# Mutating a nanobody against a ThiamineS protein

The target, a ThiamineS protein from Actinomycetes: MAVTVYIPGALRNEAEGAKSLDVEVDANATLGAVLDTVASRHPRLGRRVRDERGQVRRYVNVFIGDDECRTLSGVDTKVPDGTEVRILPSVAGG

The starting nanobody, numbered sequentially along its chain: QVQLQESGGGLVQPGGSLRLSCAASGSIDDVNAIGWYRQAPGKQREPVAISAIGGYIQYAEPVKGRFTISRDNAQNKVYLQMNSLKPEDTAVYYCWLDDKETLEESWGQGTQVTVSS

Backbone model:
């Protein structure tokens, strides 16, 4: 299935200017699998989104549809078919 | 491209309140996020309050419990109610949004908030 990943303006330099990415993943893929594909294509963006333990960093929020991923199962959350993933800035102090 | 204009800044004593308003030139229904940043002299611009899709609201730790973001989508406005103001809240406050359809962010020109005796 294809998942659209929206990239916030502050991180677009890490994705060679891309505003969004279309990511191909297996059916029933997790958010982690989606972000793995993002990181394989744009390693600098990947490092800005997740720490070395694979968890989403505090200074970004990653949304699966309308839900911020930490309110679900984090990177283990399955991404439903037809859902958009959005990387948005967080107000956490870094 | 949506244009943003802030208002409501000014000089206030410590402990006082201000309400910032941001008028958008177009609809704010279709935004990934909208909110407020601030920049104190000699510091980097930092986020203060963000209202995101799904009703998700987040505040920077120094302002939690004192500031409240709200929006009026019918009038294309977003507000920042600032209570219990402290000298460290002195900054230029910027309205910001991330447009879902154009994938462009927009910034206002800023409004000065000064908290001083």

The site ran across the target's strand residues Tyr6, Asn61, Phe63, Arg86, Leu88 and Pro89. The nanobody's CDR2 lay against Phe63 and reached the loop residues Glu68 and Val91, CDR1 met Arg86 and Leu88, and CDR3 extended to Tyr6, Arg12 and Lys19.

All structures and outcomes here were computed, and no affinity was measured. Each mutant was built on the best design so far, the baseline, and compared with it.

## Alanine 52 to tryptophan, tyrosine 56 to isoleucine, tryptophan 96 to aspartate

In CDR2, Ala52 and Tyr56 both rested on the target's Phe63, with Tyr56 also touching Asn61 and Glu68. Trp96 in CDR3 lay against the target's Pro89. Predicted binding was greatly weakened relative to the baseline. No reliable pose emerged. Losing aromatic packing may have hurt, but no single mutation could be blamed.

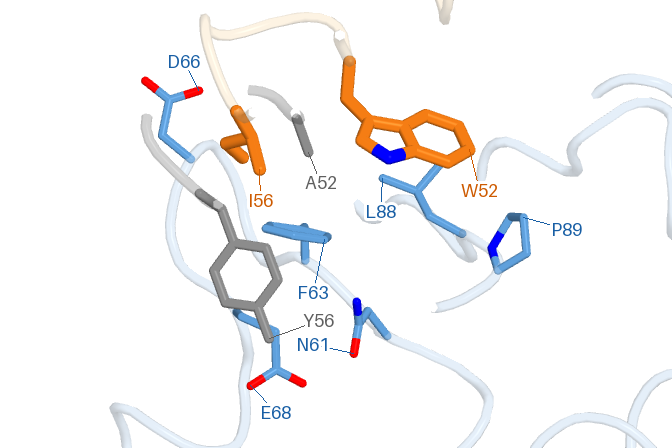
Ala52 to tryptophan and Tyr56 to isoleucine near the target's Asn61, Phe63 and Glu68, with old side chains gray, new ones orange and target residues blue. Each close-up shows one of several predicted models, with close polar atoms joined by dashes; some don't hold up in repeat predictions, and the text doesn't count them.

## Isoleucine 53 to alanine, tyrosine 59 to leucine

Ile53 in CDR2 packed against the target's Phe63 and Arg86, while Tyr59 only grazed its Val91. When it came to this pair, predicted binding got worse. The complex could not be placed with confidence, although alanine would presumably have covered less of Phe63.

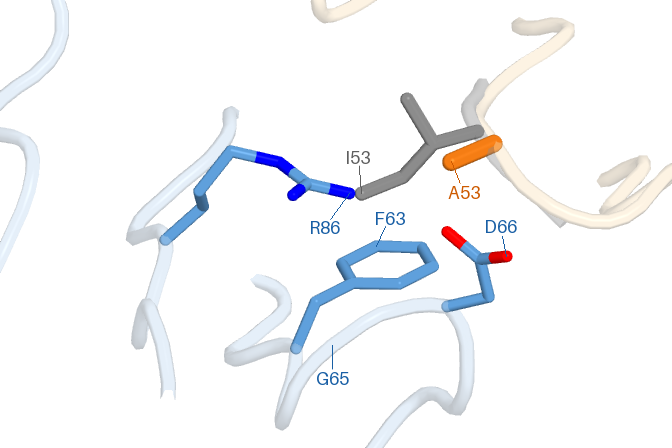
Ile53 to alanine near the target's Phe63 and Arg86.

## Isoleucine 53 to lysine

Here the same isoleucine, against the target's Phe63 and Arg86, was replaced alone. Lysine weakened predicted binding. The pose was uncertain, but in this background a positive charge near Arg86 may have been a poor trade for hydrophobic contact.

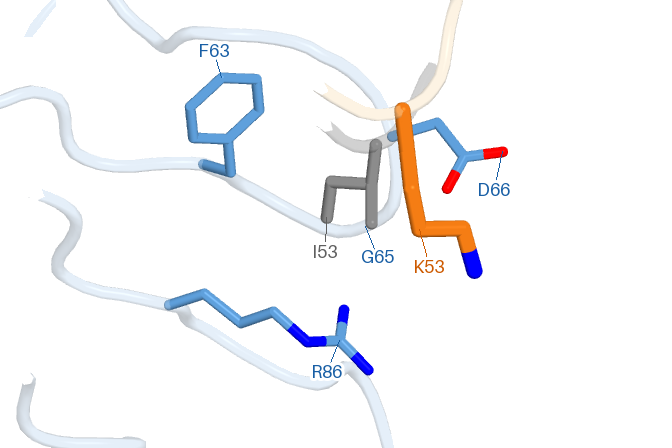
Ile53 to lysine near the target's Phe63, Asp66 and Arg86.

## Asparagine 32 to serine, glycine 54 to tyrosine, leucine 103 to arginine

Asn32 in CDR1 hydrogen-bonded to the target's Arg86 and touched Leu88, and Gly54 in CDR2 brushed its Asp66. Leu103 in CDR3 lay on the target's Tyr6 and Lys19, with a backbone hydrogen bond to Arg12. The combination appeared to impair predicted binding severely. There was no trustworthy pose, though repulsion between the new arginine and the target's Arg12 and Lys19 was one possible cause.

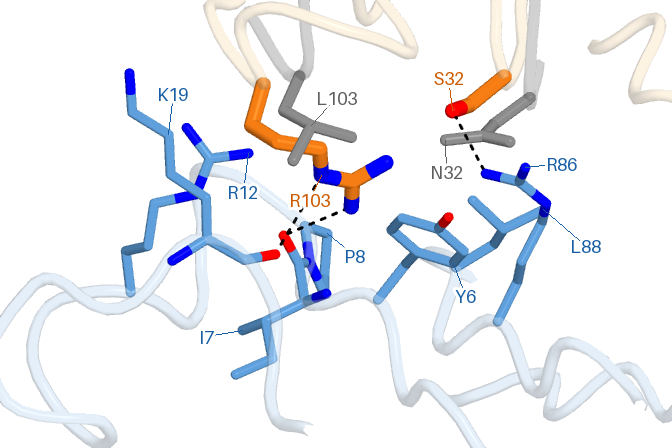
Leu103 to arginine and Asn32 to serine near the target's Tyr6, Arg12, Lys19 and Arg86.

## Asparagine 32 to tyrosine, tyrosine 56 to leucine

These mutations replaced the amide bonded to the target's Arg86 and the ring lying on its Asn61, Phe63 and Glu68. The computed verdict was sharply reduced binding. Without a dependable structure, crowding at position 32 could not be distinguished from lost packing at 56.

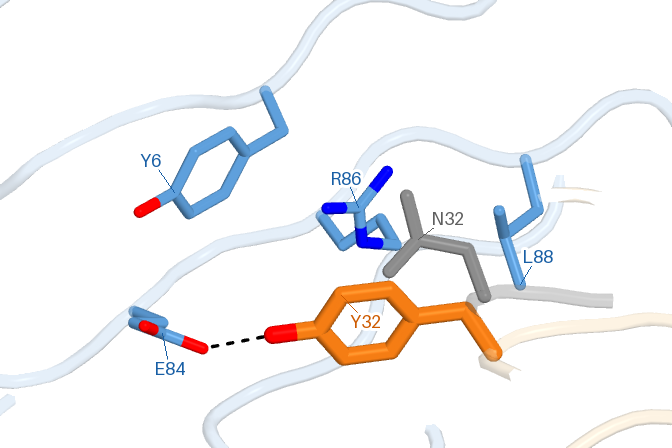
Asn32 to tyrosine near the target's Tyr6, Arg86 and Leu88.

## Tyrosine 56 to alanine

This mutant removed only the ring that covered the target's Asn61, Phe63 and Glu68. Modelled binding was weakened relative to the baseline. The pose was again unreliable, but the single change suggested that Tyr56 supplied packing that a methyl group could not replace.

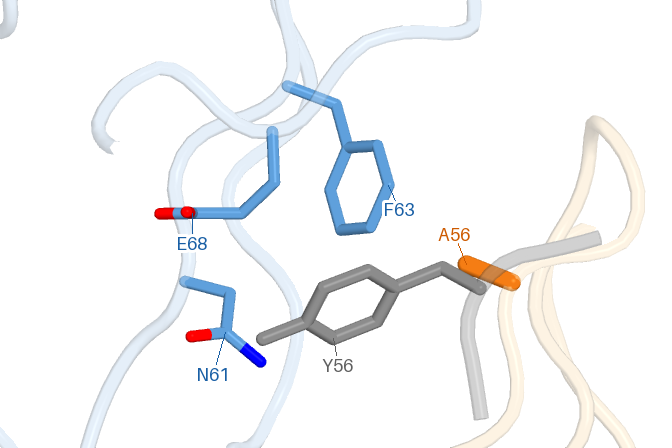
Tyr56 to alanine near the target's Asn61, Phe63 and Glu68.

## Leucine 103 to glutamate

Leu103 rested on the target's Tyr6 and Lys19, its backbone bonded to Arg12. With glutamate there, predicted binding got better, and this mutant became the baseline. Glu103 kept the same contacts, so they did not explain the gain. A negative charge probably suited the neighbourhood of Arg12 and Lys19, although no new salt bridge appeared.

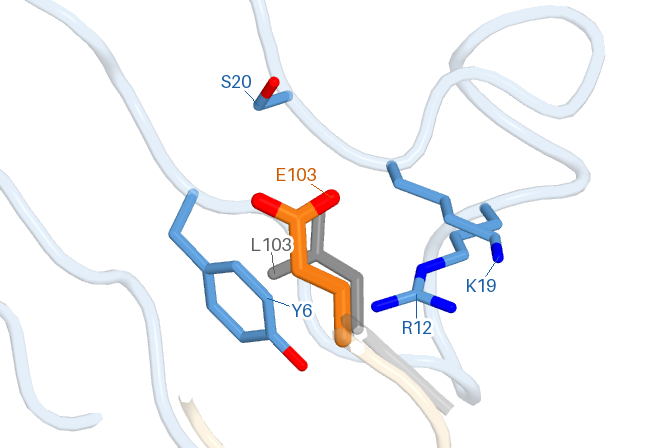
Leu103 to glutamate near the target's Tyr6, Arg12 and Lys19.

## Alanine 52 to tyrosine, isoleucine 53 to lysine

Ala52 touched only the target's Phe63, while Ile53 now packed against Phe63, Arg86 and Leu88. Together the mutations greatly strengthened predicted binding, and both joined Glu103 in the baseline.

Tyr52 lay on the target's Phe63 and Leu88 and hydrogen-bonded to Asn61 and the backbone of Pro89. Lys53 formed a salt bridge with the target's Asp66, while the nanobody's Ile50 lost contact with Pro89. Since lysine alone had fared worse earlier, the tyrosine may have supplied hydrophobic cover that freed it to reach Asp66. Tyr52 was never tested alone, however.

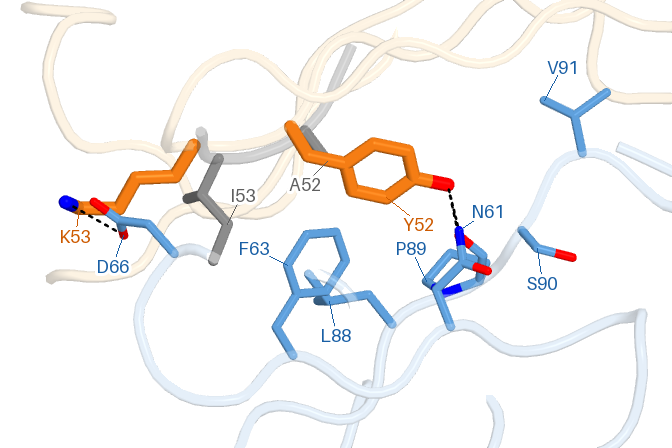
Ala52 to tyrosine and Ile53 to lysine near the target's Asn61, Phe63, Asp66, Leu88 and Pro89.

## Glycine 54 to serine, tyrosine 56 to phenylalanine, glutamate 104 to tryptophan

Gly54 skimmed the target's Asp66, Tyr56 now touched its Phe63, Glu68 and Thr71, and Glu104 in CDR3 paired with its Lys19. These changes appeared to impair modelled binding badly.

Ser54 hydrogen-bonded to the backbone of Asp66, Phe56 lost Thr71, and Trp104 merely brushed the target's Arg12. The salt bridges from positions 53 and 104 disappeared, as did Glu103's contact with the target's Tyr6. These losses may have outweighed the new bond, but none was isolated.

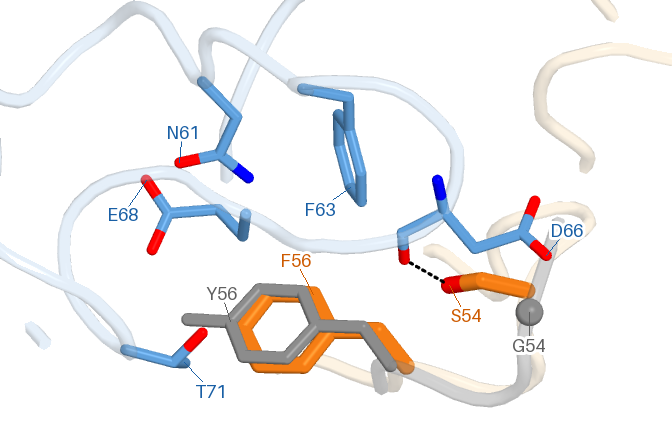
Tyr56 to phenylalanine and Gly54 to serine near the target's Phe63, Asp66, Glu68 and Thr71.

## Isoleucine 50 to phenylalanine, glutamate 103 to aspartate

Ile50 in CDR2 sat against the target's Val91, and Glu103 met its Tyr6, Arg12 and Lys19. The predicted verdict was reduced binding.

Phe50 spread over the target's Pro89, Ser90 and Val91, and the nanobody's Lys100 gained a salt bridge to Glu84. However, Asp103 no longer reached Tyr6, and Glu104 lost its pairing with Lys19. The shorter acid may have fitted less well, or the larger ring may have shifted the nanobody.

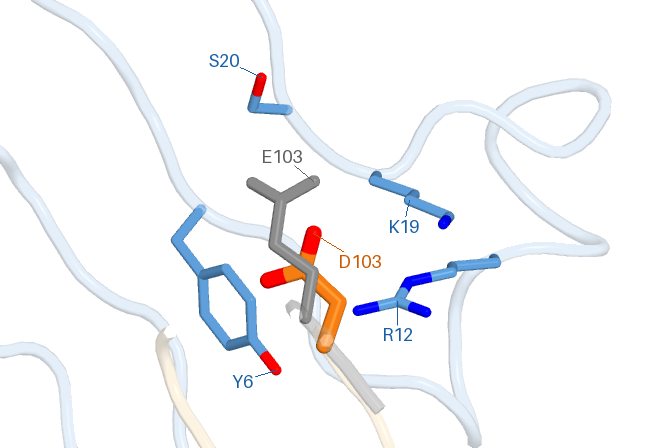
Glu103 to aspartate near the target's Tyr6, Arg12 and Lys19.

## Asparagine 32 to glutamine, glycine 54 to arginine

Asn32 still contacted the target's Arg86 and Leu88, and Gly54 lay at the edge of its Asp66. Predicted binding was much weakened relative to the baseline.

Gln32 kept the hydrogen bond to Arg86, while Arg54 packed against Asp66 and formed a salt bridge with the target's Asp67. These contacts did not explain the decline. Every mutant replacing Gly54 had fared poorly, so the loop may have needed glycine's flexibility, though other mutations were always present.

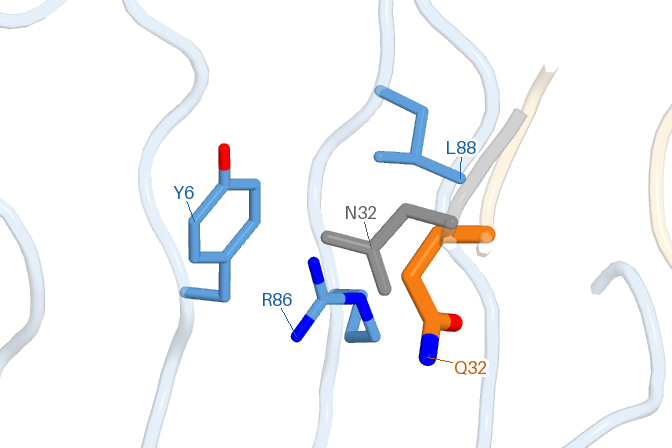
Asn32 to glutamine near the target's Tyr6, Arg86 and Leu88.

## Tyrosine 59 to threonine

Tyr59 in CDR2 made only glancing contact with the target's Val91. With threonine, predicted binding stayed about where it was, and the baseline was kept. Thr59 was equally peripheral, suggesting that the ring contributed little.

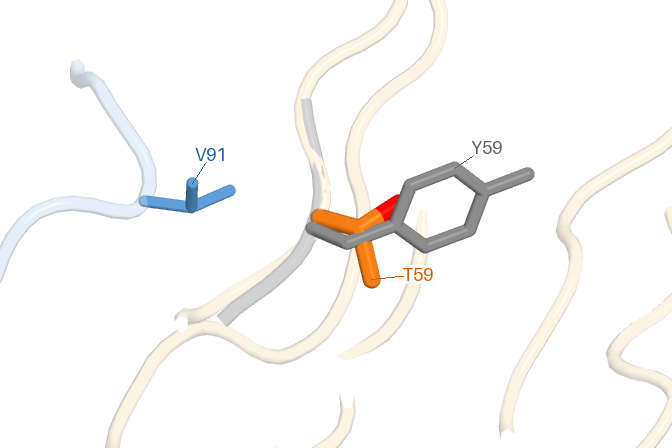
Tyr59 to threonine near the target's Val91.

## Aspartate 98 to tyrosine

Asp98 in CDR3 lay against the target's Tyr6 and hydrogen-bonded to it. Tyrosine greatly weakened predicted binding.

Tyr98 left Tyr6, packing instead on the target's Pro8 and Leu88 and bonding to Arg12, while Glu103 paired with the target's Arg86. The bulky ring had probably rearranged CDR3, and the new contacts seemed not to make up for the lost bond and charge.

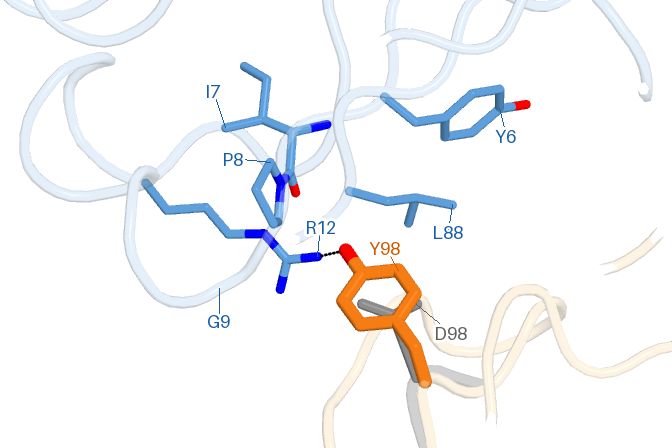
Asp98 to tyrosine near the target's Tyr6, Pro8, Arg12 and Leu88.

## Tyrosine 56 to glycine, lysine 100 to leucine

Tyr56 covered the target's Phe63, Glu68 and Thr71, while Lys100 in CDR3 sat near the similarly charged Arg86. The pair appeared to impair predicted binding.

Gly56 made no lasting contact, and Leu100 hardly reached Arg86. Any relief of repulsion was probably outweighed by losing the ring, consistent with the earlier alanine mutant.

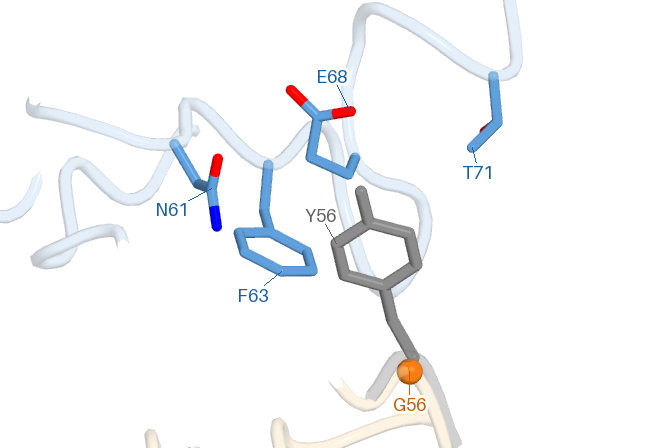
Tyr56 to glycine near the target's Phe63, Glu68 and Thr71.

## Glutamine 58 to tyrosine

Gln58 in CDR2 hydrogen-bonded to the target's Asn61 and the backbone of Val91, and also packed against that valine. The computed verdict was greatly reduced binding. No convincing pose was found, but a rigid ring probably could not reproduce the bonds of a flexible amide that both donates and accepts.

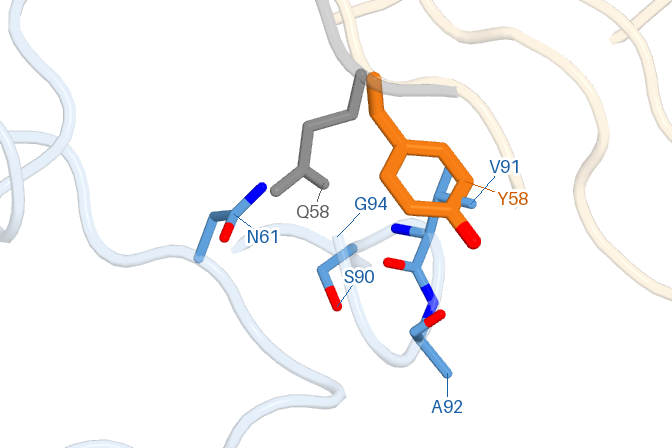
Gln58 to tyrosine, laid onto the baseline's pose, near the target's Asn61, Ser90 and Val91.

## Asparagine 32 to threonine, threonine 102 to serine, glutamate 104 to tyrosine

Asn32 bonded to the target's Arg86 and touched Leu88. In CDR3, Thr102 grazed the target's Lys19 and Glu104 formed a salt bridge with it. Predicted binding was improved relative to the baseline, and all three mutations were kept.

Thr32 packed on the target's Tyr6 and Leu88, the backbone of Ser102 bonded to Arg12, and Tyr104 only brushed that arginine. The nanobody's Ala33 reached Leu88, Asp98 gained the target's Pro8 and Gly9, and Lys100 no longer sat close to Arg86. Closer seating of CDR1 and CDR3 may have offset the lost salt bridges from positions 53 and 104 and Glu103's lost contact with Tyr6. No single mutation could be credited.

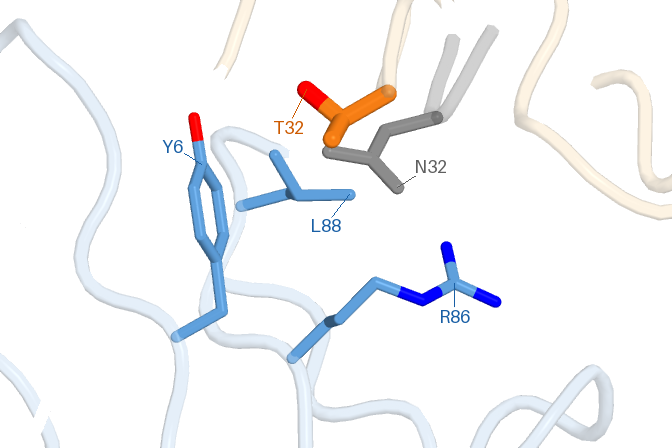
Asn32 to threonine near the target's Tyr6, Arg86 and Leu88.

## The resulting nanobody

That mutant was the best overall, with a confidently modelled interface and far better predicted binding than the start. It carried Thr32, Tyr52, Lys53, Ser102, Glu103 and Tyr104.

Its sequence: QVQLQESGGGLVQPGGSLRLSCAASGSIDDVTAIGWYRQAPGKQREPVAISYKGGYIQYAEPVKGRFTISRDNAQNKVYLQMNSLKPEDTAVYYCWLDDKESEYESWGQGTQVTVSS

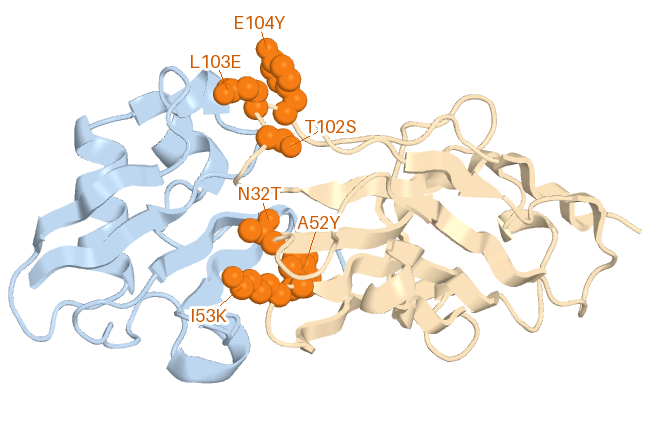
The final complex, with the target pale blue, the nanobody pale orange and side chains that differ from the start as orange spheres.

## What the target wants from a binder

The predictions favored aromatic cover for the target's Phe63, supplied by the nanobody's Tyr52 and Tyr56. They also favored polar partners for the target's Asn61 and nearby backbone, supplied by Tyr52 and Gln58. Ile50 and Trp96 packed on the target's Val91 and Pro89, although neither was varied alone.

Around the target's Tyr6, Arg12 and Lys19, the predictions favored acids: a compact aspartate at nanobody position 98 and a glutamate at 103, which paired with Lys19 in the final model. A small threonine at 32 fitted against Tyr6 and Leu88, and position 59 tolerated a smaller residue.

The changes to avoid, by these predictions, were stripping the ring from position 56, putting tyrosine at 58 or 98, and introducing Lys53 without its accompanying mutations. Replacing Gly54 was suspect on weaker evidence. Salt bridges alone were a poor guide, since one mutant gained a bridge and fared far worse, while the best design gave some up.